# An antibody Fv on an excisionase family protein: substitutions along the E33 to T41 surface

The starting design is an antibody Fv, a heavy and a light variable domain, set against the excisionase family DNA binding protein from Betaproteobacteria. Nothing here has been tested at the bench: the structures and the effects of every substitution are computed predictions.

Target sequence: MNIELTAAIVRALEIHAARHPRPAHVTITQAAEMLELSRNTVGKMVRHGTFKLNRCGLIPIEQVDAALQPV

Starting design: VH: EVKLEESGAELVRPGASVTLSCAASGYTFSDHGIHWVKQPPVGGLEWIGTLNLRYDMLAYNQNFKGRATLTADKSSSTAYMELRSLTSEDSAVYYCTRSAKGEYGDDIVYKLDYWGQGTSVTVSS VL: DIQMTQSPSSLSASLGGKVTITCQSSQDIDGNIGWYQHKPGKGPRLLIHYASKLEPDIPSRFSGSGSGRDYSFSISNLEPEDTATYYCLQLYLLPRTFGAGTKLELK

Here is the predicted structure of the unmutated complex.
Amino acid sequence: MNIELTAAIVRALEIHAARHPRPAHVTITQAAEMLELSRNTVGKMVRHGTFKLNRCGLIPIEQVDAALQPV
Amino acid sequence: EVKLEESGAELVRPGASVTLSCAASGYTFSDHGIHWVKQPPVGGLEWIGTLNLRYDMLAYNQNFKGRATLTADKSSSTAYMELRSLTSEDSAVYYCTRSAKGEYGDDIVYKLDYWGQGTSVTVSS
Amino acid sequence: DIQMTQSPSSLSASLGGKVTITCQSSQDIDGNIGWYQHKPGKGPRLLIHYASKLEPDIPSRFSGSGSGRDYSFSISNLEPEDTATYYCLQLYLLPRTFGAGTKLELK
């Protein structure tokens, strides 16, 4: 296996990931960017249980979408 | 220079729909959100919703959900708002505005930094 | 929804003077407030973001301060061009909400 080919495959995977703007799980920073809220606001939402982190410390995208639902 | 150019005035009948446009220039359109804001003839400003083009994220004010649809054409750098089932209460000036990150140390904060000139919509029976 | 209570609703002031406008939010917004100038026939103009951060090309006679629920916006050395309606906007939570506005007139 050729090092240049491996590097090209990695770059292609990185470009593909960047073109999928709605990953299944997101960081606090990503959720803040999606909702256009301050990072501190989203951090408070995690602490207060509005967002519940999975075992990897990430927010499932369904919870970000649900934050936009009317109550 | 960042610029948002809105479409021209609209005169529409009750029950109809209208689609307003907001042509953006001077920045990378897909890196920002576009927000829409209503200014009725009497009263203040009311936020309608946002399309975050980087993440394809939509958010609507409950008062407009089901009647407003926000879209964009990235190839022409133009955002659109369709407002349906119009009544006289929808007579207003409608603004588009760009969201951007503000500066505050290591935190992420947001601002609506550039605004269109507004589109007047008149709903008359 | 976060209510923004803006005061006063209108002001008259003299050239060269100073005015102060306040917004009180219904909950702590952690400085996530912007101040806007709005003139008829034009879109709003952002003056200050994050409570106190002056936007580029905005004169330093405009200022903002506050924290928690209580925020202030001031214009010193008033000029005729400052005749406008001024709004606060909270960006802490969705939906975004504006204050009712303050109409400033110069004598």

Binder residues carry the prefix H: or L: for their chain, and residues without a prefix belong to the target. Numbering simply runs along each chain as shown, so it will not match standard antibody schemes.

In the model, the heavy chain does most of the work. It sits over a stretch of the target running from E33 to N40, and reaches L68 and Q69 further along. Two acidic residues anchor it. E33 meets H:Y55 and the positive charges of H:R54 and H:K101, while E36 takes hydrogen bonds from H:H35 and H:S99. H:Y110 packs on E36 and L37, H:D107 hydrogen-bonds to N40, and H:N52 holds the backbone of E33 and M34. The light chain adds L:Y92 against T41 and L:R96, which hydrogen-bonds to the backbone of E36.

## L to G at position H:58 and R to I at position L:96

What happens if CDR-H2 gives up a leucine side chain while CDR-L3 swaps an arginine for an isoleucine?

This candidate ranks worse, so the starting design remains the best design so far. H:L58 only grazes L68, but L:R96 hydrogen-bonds to the backbone of E36. With both substitutions in place, the model no longer settles on a trustworthy binding pose. A likely contributor is that isoleucine has no polar group with which to replace arginine's hydrogen bond, though the two changes are not separated.

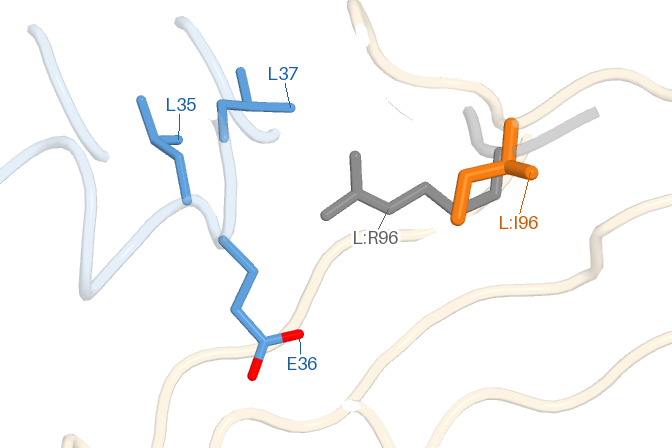
R to I at position L:96, near target residues L35, E36 and L37; the old side chain is gray, the new one orange and the target's residues blue. Here and below, any dashes link polar atoms that lie close in one sampled model; the text goes by what most predictions agree on, which may be fewer bonds.

## D to H at position H:107 and Y to N at position H:110

Can CDR-H3 trade an acid for a histidine and a tyrosine for a smaller, polar asparagine?

The predicted loss is large, and the best design so far is unchanged. Before, H:D107 hydrogen-bonds to N40 and H:Y110 packs its ring on E36 and L37. Afterwards no reliable pose emerges, so the new contacts cannot be read. Asparagine lacks the aromatic surface that covers L37, which may be part of the problem.

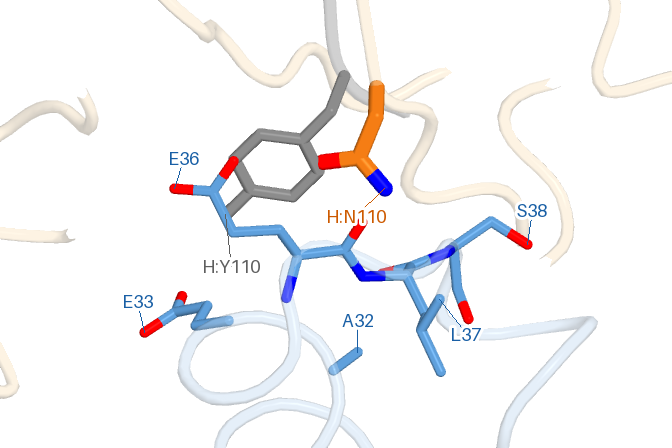
Y to N at position H:110, with target residues A32, E33, E36, L37 and S38.

## G to Y at position H:33 and Y to I at position L:92

Is there room for a tyrosine in place of a glycine in CDR-H1, with isoleucine replacing a tyrosine in CDR-L3?

The candidate is a poorer predicted binder and is not carried forward. H:G33 lies close to E36 with only slight contact, and L:Y92 packs on T41. The model gives no dependable pose for the changed pair. Tyrosine is far bulkier than glycine, so crowding beside E36 is a plausible reason, but the loss of L:Y92 could matter as well.

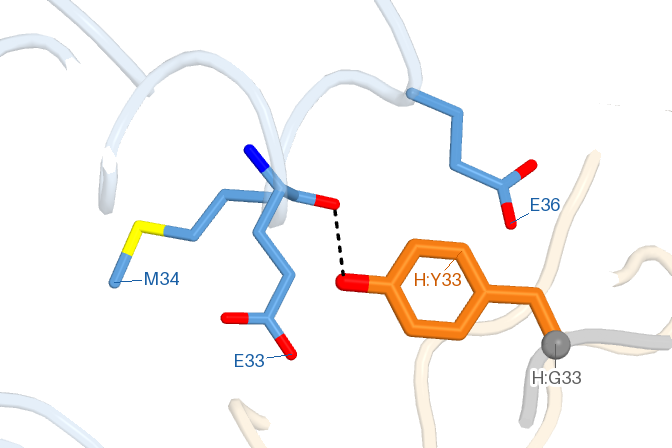
G to Y at position H:33, with target residues E33, M34 and E36.

## Y to A at position H:55 and S to L at position H:99

What if CDR-H2 loses its tyrosine at 55 while a serine in CDR-H3 becomes leucine?

This one ranks worse too, and the best design so far stays put. H:Y55 hydrogen-bonds to E33 and packs on E33 and M34, whereas H:A55 touches them only lightly. H:L99 packs on E36 but gives up serine's hydrogen bond to it. Nearby, H:N52 moves from the backbone of E33 and M34 to E36, and H:M57 gains packing on L35 and E36. Those gains do not make up the difference, perhaps because both substitutions remove polar groups that had acidic partners.

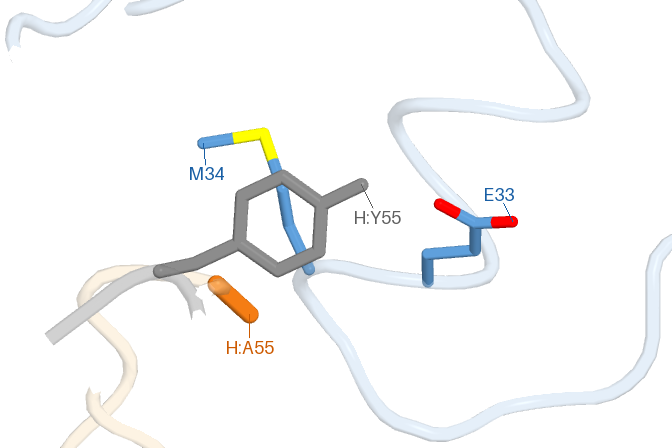
Y to A at position H:55, with target residues E33 and M34; the old binder is laid onto the new pose.

## D to N at position H:107 and Y to F at position H:110

Does CDR-H3 fare differently when the acid becomes its neutral amide and the tyrosine merely sheds its hydroxyl?

It does: this candidate ranks better and becomes the best design so far. H:N107 now hydrogen-bonds to the backbone of R39 and N40 and packs on N40, where the aspartate had a hydrogen bond to N40. H:F110 keeps the packing on E36 and L37 and adds A32. H:N52 shifts its hydrogen bonding to E36, and H:M57 trades M34 for L35. A less polar ring plausibly suits the surface of A32 and L37, but the two substitutions arrive together and share the credit.

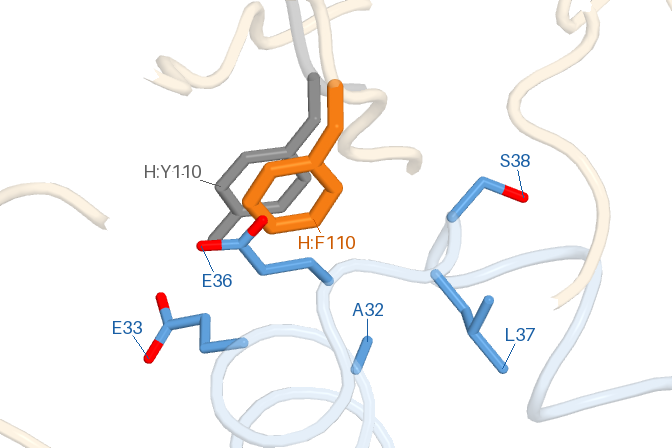
Y to F at position H:110, with target residues A32, E33, E36, L37 and S38.

## Y to F at position H:55 and F to L at position H:110

If losing a hydroxyl is tolerated at 110, is it tolerated at 55, and can leucine stand in for the new phenylalanine?

The pair is predicted to be harmful, so both positions keep their residues. H:F55 still packs on E33 and M34, but the side chain's hydrogen bond to E33 is gone, as is the one from this residue's backbone to R22. H:L110 holds E36 and L37 and loses A32. H:N52 picks up the backbone of E33, H:R54 a salt bridge with E33, and H:M57 packing on M34, yet the candidate still falls short. The missing hydroxyl beside an acid is a reasonable suspect, alongside the smaller, non-aromatic leucine.

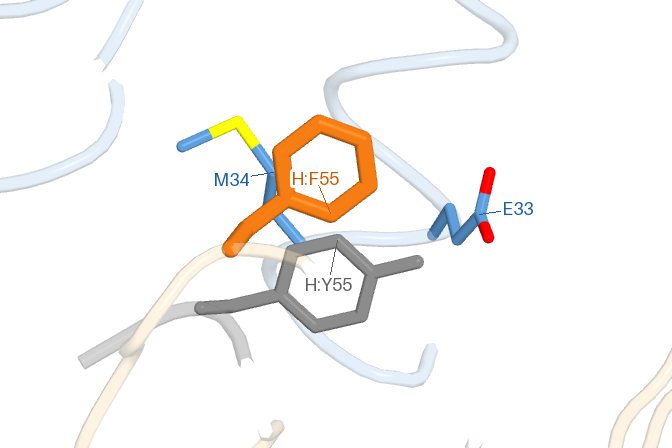
Y to F at position H:55, with target residues E33 and M34.

## D to P at position H:106 and F to Y at position H:110

What follows from restoring the original tyrosine at 110 while a proline enters CDR-H3 at 106?

The candidate ranks far worse and is set aside. H:D106 only skims R39, and H:P106 has no lasting contact with the target. H:Y110 packs on E36 and L37 but drops A32, while H:K101 gains packing on E33. These are modest changes for so large a predicted loss, and the contacts alone do not explain it.

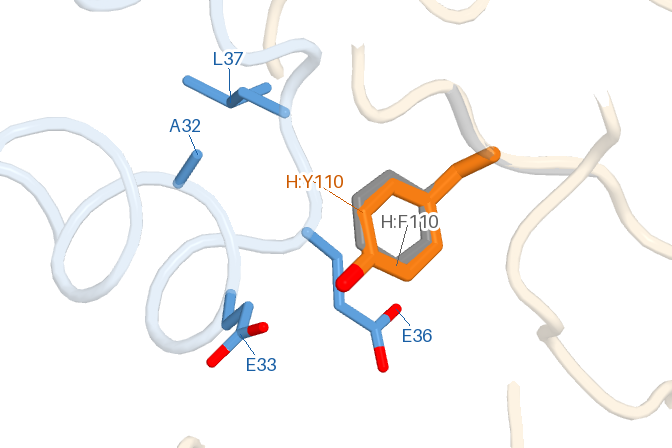
F to Y at position H:110, with target residues A32, E33, E36 and L37; the old binder is laid onto the new pose.

## D to E at position H:31 and Y to H at position L:92

Can a slightly longer acid in CDR-H1 and a histidine in CDR-L3 improve the fit?

Yes, by prediction: the candidate ranks better, and both substitutions are carried forward. L:H92 still packs on T41 and now hydrogen-bonds to it as well. H:31 has no lasting target contact before or after. On the heavy chain, H:N52 returns to the backbone of E33 and M34 and releases E36, H:R54 regains its salt bridge with E33, and H:M57 leaves L35. Histidine is both aromatic and polar, which fits a threonine partner and may account for some of the gain.

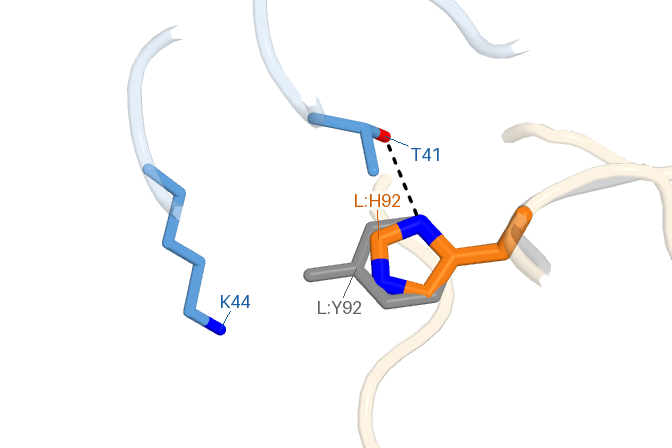
Y to H at position L:92, with target residues T41 and K44.

## R to H at position H:54 and A to W at position H:59

Will a large tryptophan in CDR-H2 pay for the loss of a charged arginine nearby?

Roughly, it breaks even: the candidate ranks about level with the best design so far, which is kept. H:A59 makes slight contact with L68, while H:W59 packs broadly on M34, L35, E36 and L68. Against that, H:H54 loses the salt bridge that H:R54 makes with E33. H:N52 gains E36 and lets go of the backbone of M34. One reading is that new nonpolar contact offsets a lost charge pair.

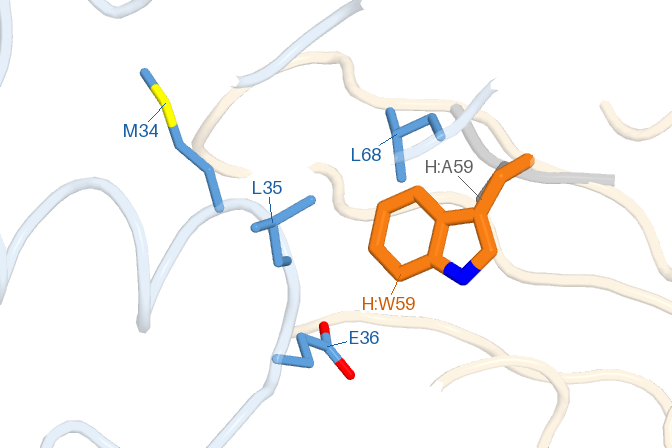
A to W at position H:59, with target residues M34, L35, E36 and L68.

## R to N at position H:54 and L to P at position L:91

What if that arginine becomes asparagine instead, while a CDR-L3 leucine turns into proline?

The result is a poorer predicted binder, and neither substitution is kept. H:N54 exchanges the salt bridge with E33 for a glancing touch on P21. L:91 contacts E36 and L37 only lightly with either residue. L:D30 gains a salt bridge with K44, which is not enough to compensate. Asparagine carries no charge to pair with E33, a plausible part of the loss, although the proline cannot be ruled out.

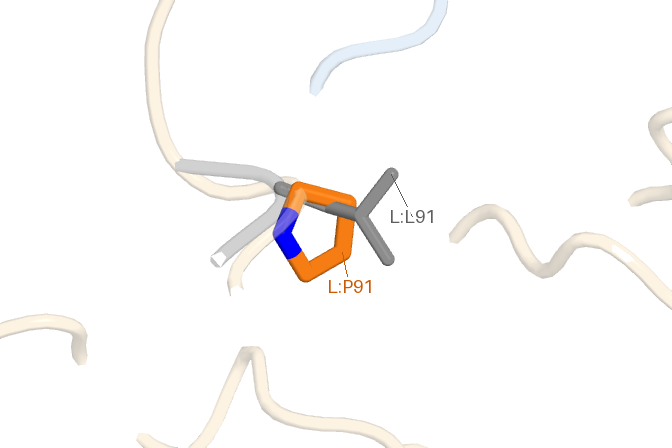
L to P at position L:91, where no target residue is close enough to be drawn.

## N to H at position H:107 and I to L at position H:108

How much freedom does the tip of CDR-H3 have, with histidine at 107 and leucine, an isomer of isoleucine, at 108?

Very little, it seems, since this candidate ranks far worse. H:N107 hydrogen-bonds to the backbone of R39 and N40 and packs on N40, and H:H107 keeps only a faint touch on N40. H:L108 preserves the backbone-to-backbone hydrogen bond with R39 and even packs on that residue. H:K101 also gains packing on E33. The lost hydrogen bonds at 107 are the clearest deficit, so asparagine stays in the best design so far.

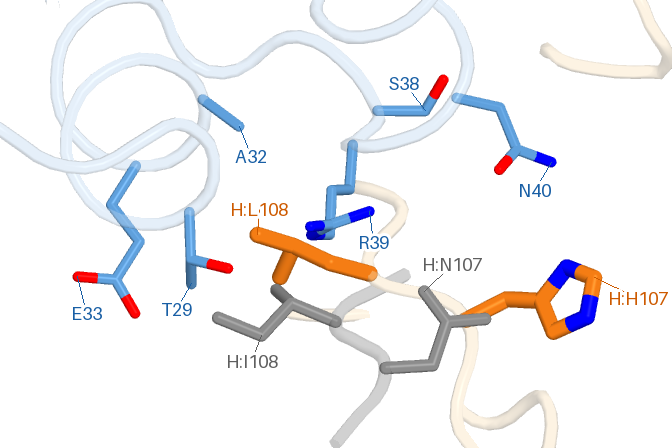
I to L at position H:108 and N to H at position H:107, with target residues T29, A32, E33, S38, R39 and N40.

## T to R at position H:50 and L to M at position L:91

Could a positive charge in CDR-H2 make use of E36, with methionine replacing leucine in CDR-L3?

The prediction is a gain, and this candidate becomes the best design so far. H:T50 barely reaches E36. H:R50 forms a salt bridge with it, packs on it and hydrogen-bonds to the backbone of M34. H:N52 moves from the backbone of E33 and M34 to E36, and H:I108 begins to pack on A32 and R39. L:M91 touches E36 and L37 as lightly as leucine did. Opposite charges meeting at E36 offer a natural explanation, though the methionine is not tested apart.

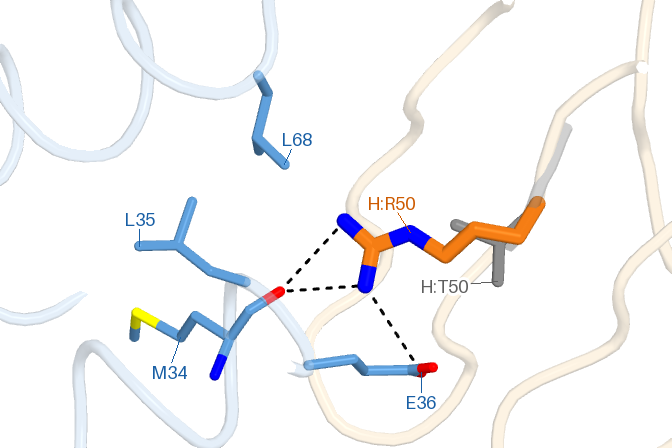
T to R at position H:50, with target residues M34, L35, E36 and L68.

## Y to R at position H:55 and D to E at position H:106

If arginine suits E36, would another one suit E33, alongside a longer acid at 106 in CDR-H3?

The candidate ranks worse, and H:Y55 and H:D106 remain. H:R55 does form a salt bridge with E33 and packs on M34, but it loses tyrosine's packing on E33. H:E106 skims R39 much as aspartate does. H:R50 gains the backbone of L35 and H:N52 that of E33, while H:Q62 loses its packing on P70. Charge alone may not replace an aromatic ring that also hydrogen-bonds.

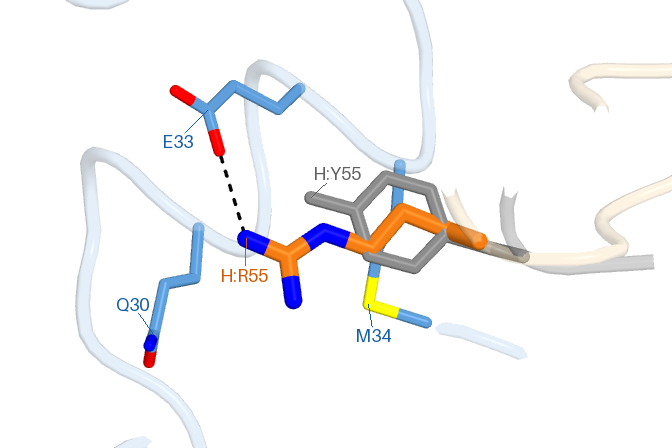
Y to R at position H:55, with target residues Q30, E33 and M34.

## R to K at position H:50 and Y to H at position H:55

Does lysine serve as well as arginine at 50, and histidine as well as tyrosine at 55?

Together they are predicted to be harmful, so the best design so far holds. H:K50 keeps the backbone hydrogen bond to M34 and the packing on E36, but not the salt bridge. H:H55 packs on E33 and M34 without the hydrogen bond to E33. H:I108 loses its packing on A32 and R39. New contacts from H:N52 to the backbone of E33, H:M57 to V64 and H:A59 to L68 do not rescue the ranking. Weaker polar pairing with both acids is the likely common thread.

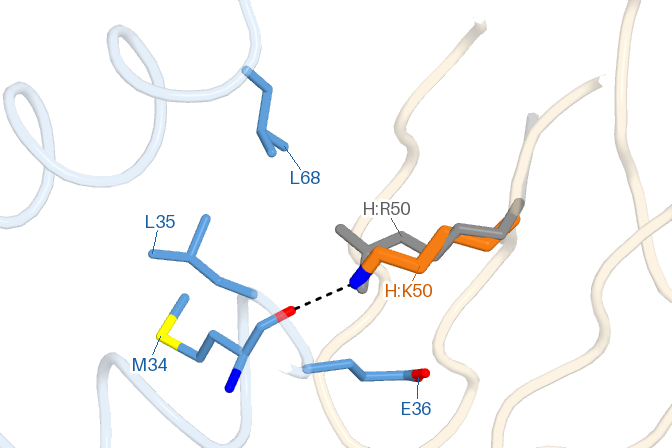
R to K at position H:50, with target residues M34, L35, E36 and L68.

## N to F at position H:52 and N to R at position H:107

What if two asparagines go, one to phenylalanine in CDR-H2 and the other to arginine in CDR-H3?

The predicted loss is large, and both asparagines stay. H:N52 hydrogen-bonds to E36, whereas H:F52 packs on E33 and M34. H:R107 merely brushes N40, without asparagine's backbone hydrogen bonds. The disturbance spreads: H:R50 stops packing on E36, and H:Y55 loses both its hydrogen bond to E33 and its packing there. L:D30 gains a hydrogen bond to N40. Phenylalanine's bulk may be displacing its neighbors.

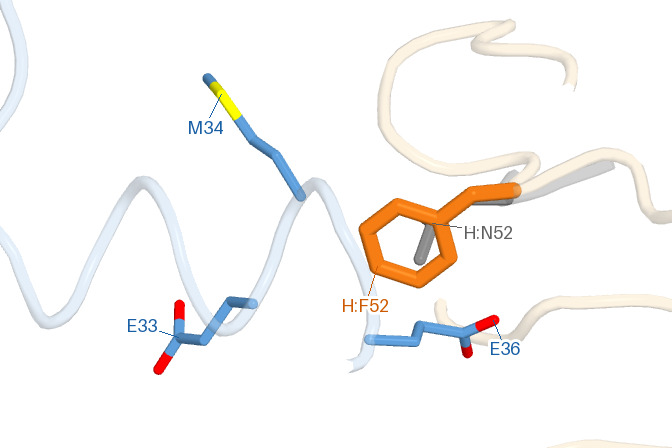
N to F at position H:52, with target residues E33, M34 and E36.

## S to G at position H:99 and F to I at position H:110

Can CDR-H3 manage without serine's hydroxyl at 99 and without an aromatic ring at 110?

This candidate ranks far worse, leaving the best design so far in place. H:S99 hydrogen-bonds to E36, and H:G99 scarcely contacts it. H:F110 packs on A32, E33, E36 and L37, while H:I110 retains only E36. H:I108 also lets go of A32 and R39. Small gains appear where H:R50 reaches the backbone of L35, H:N52 that of E33, and H:V109 packs on S38. The smaller isoleucine probably leaves nonpolar target surface uncovered.

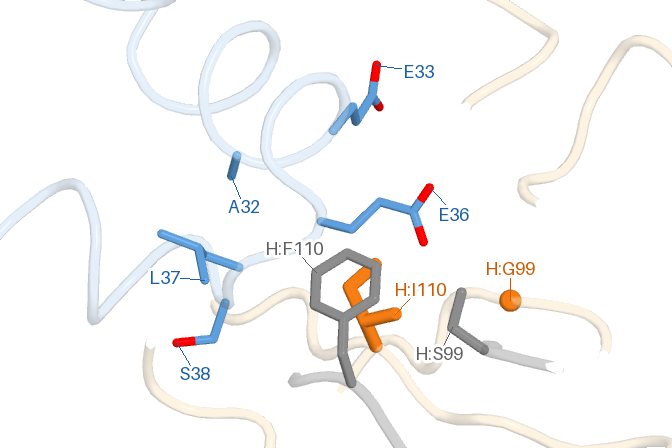
F to I at position H:110 and S to G at position H:99, with target residues A32, E33, E36, L37 and S38.

## D to R at position H:106 and N to R at position L:32

Are two more arginines welcome, one in CDR-H3 and one in CDR-L1?

They are not: the candidate ranks far worse. H:R106 places a positive charge close to the target's own R39, where H:D106 was a faint, oppositely charged neighbor. L:R32 packs on S38, a little more than L:N32 manages. H:N107 loses its hydrogen bonds to the backbone of R39 and N40, and H:K65 loses Q69. H:R50 gains the backbone of L35, H:Y55 a backbone hydrogen bond to R22, and H:M57 packing on V64. Repulsion between like charges is the simplest inference.

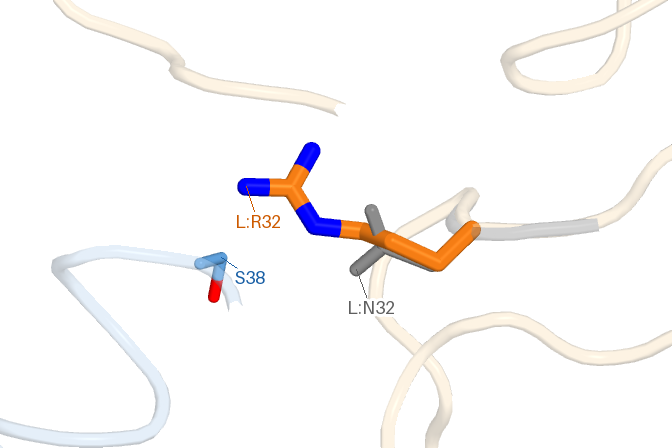
N to R at position L:32, with target residue S38; the old binder is laid onto the new pose.

## The best design overall

The candidate that brought R to H:50 and M to L:91 is the best overall, and it ranks far better than the starting design. It also carries E at H:31, N at H:107, F at H:110 and H at L:92.

Final design: VH: EVKLEESGAELVRPGASVTLSCAASGYTFSEHGIHWVKQPPVGGLEWIGRLNLRYDMLAYNQNFKGRATLTADKSSSTAYMELRSLTSEDSAVYYCTRSAKGEYGDNIVFKLDYWGQGTSVTVSS VL: DIQMTQSPSSLSASLGGKVTITCQSSQDIDGNIGWYQHKPGKGPRLLIHYASKLEPDIPSRFSGSGSGRDYSFSISNLEPEDTATYYCLQMHLLPRTFGAGTKLELK

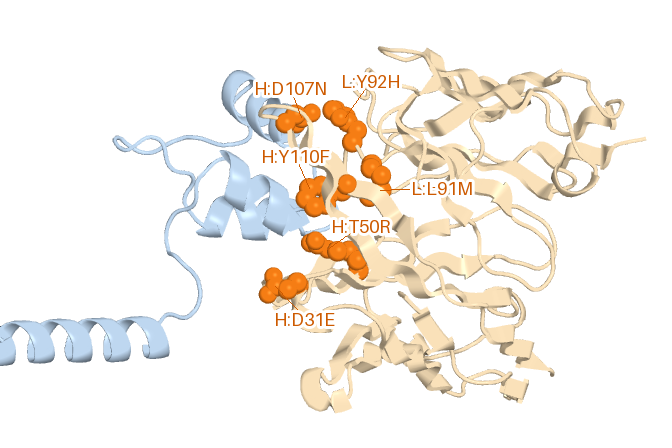
The whole final complex, with the target pale blue, the binder pale orange and the side chains that differ from the start as orange spheres.

## What this target wants from a binder

The predictions favor a heavy chain that answers two acids, E33 and E36, with different chemistry. Near E33, H:55 wants tyrosine, which both packs and hydrogen-bonds; alanine, phenylalanine, arginine and histidine all rank worse there, each alongside another substitution. Near E36, arginine at H:50 looks best, and serine at H:99 is worth keeping, since leucine and glycine both appear in weaker candidates.

CDR-H3 needs a flat, nonpolar aromatic at H:110 to cover A32 and L37. Phenylalanine is the favored choice, while asparagine, leucine and isoleucine all appear in losing candidates. Tyrosine serves in the starting design but is not clearly separated from its partners. At H:107, a neutral asparagine that reaches the backbone of R39 and N40 is favored over histidine or arginine. On the light chain, a polar aromatic suits T41, with histidine at L:92 favored, and arginine at L:96 is best left to hold the backbone of E36.

What to avoid is positive charge at H:106, beside R39, and bulk at H:33 or H:52. H:54 is less clear: its arginine can pair with E33, yet losing it alongside a tryptophan at H:59 costs nothing overall. Because substitutions were paired throughout, these are leanings for each position, not proven single effects.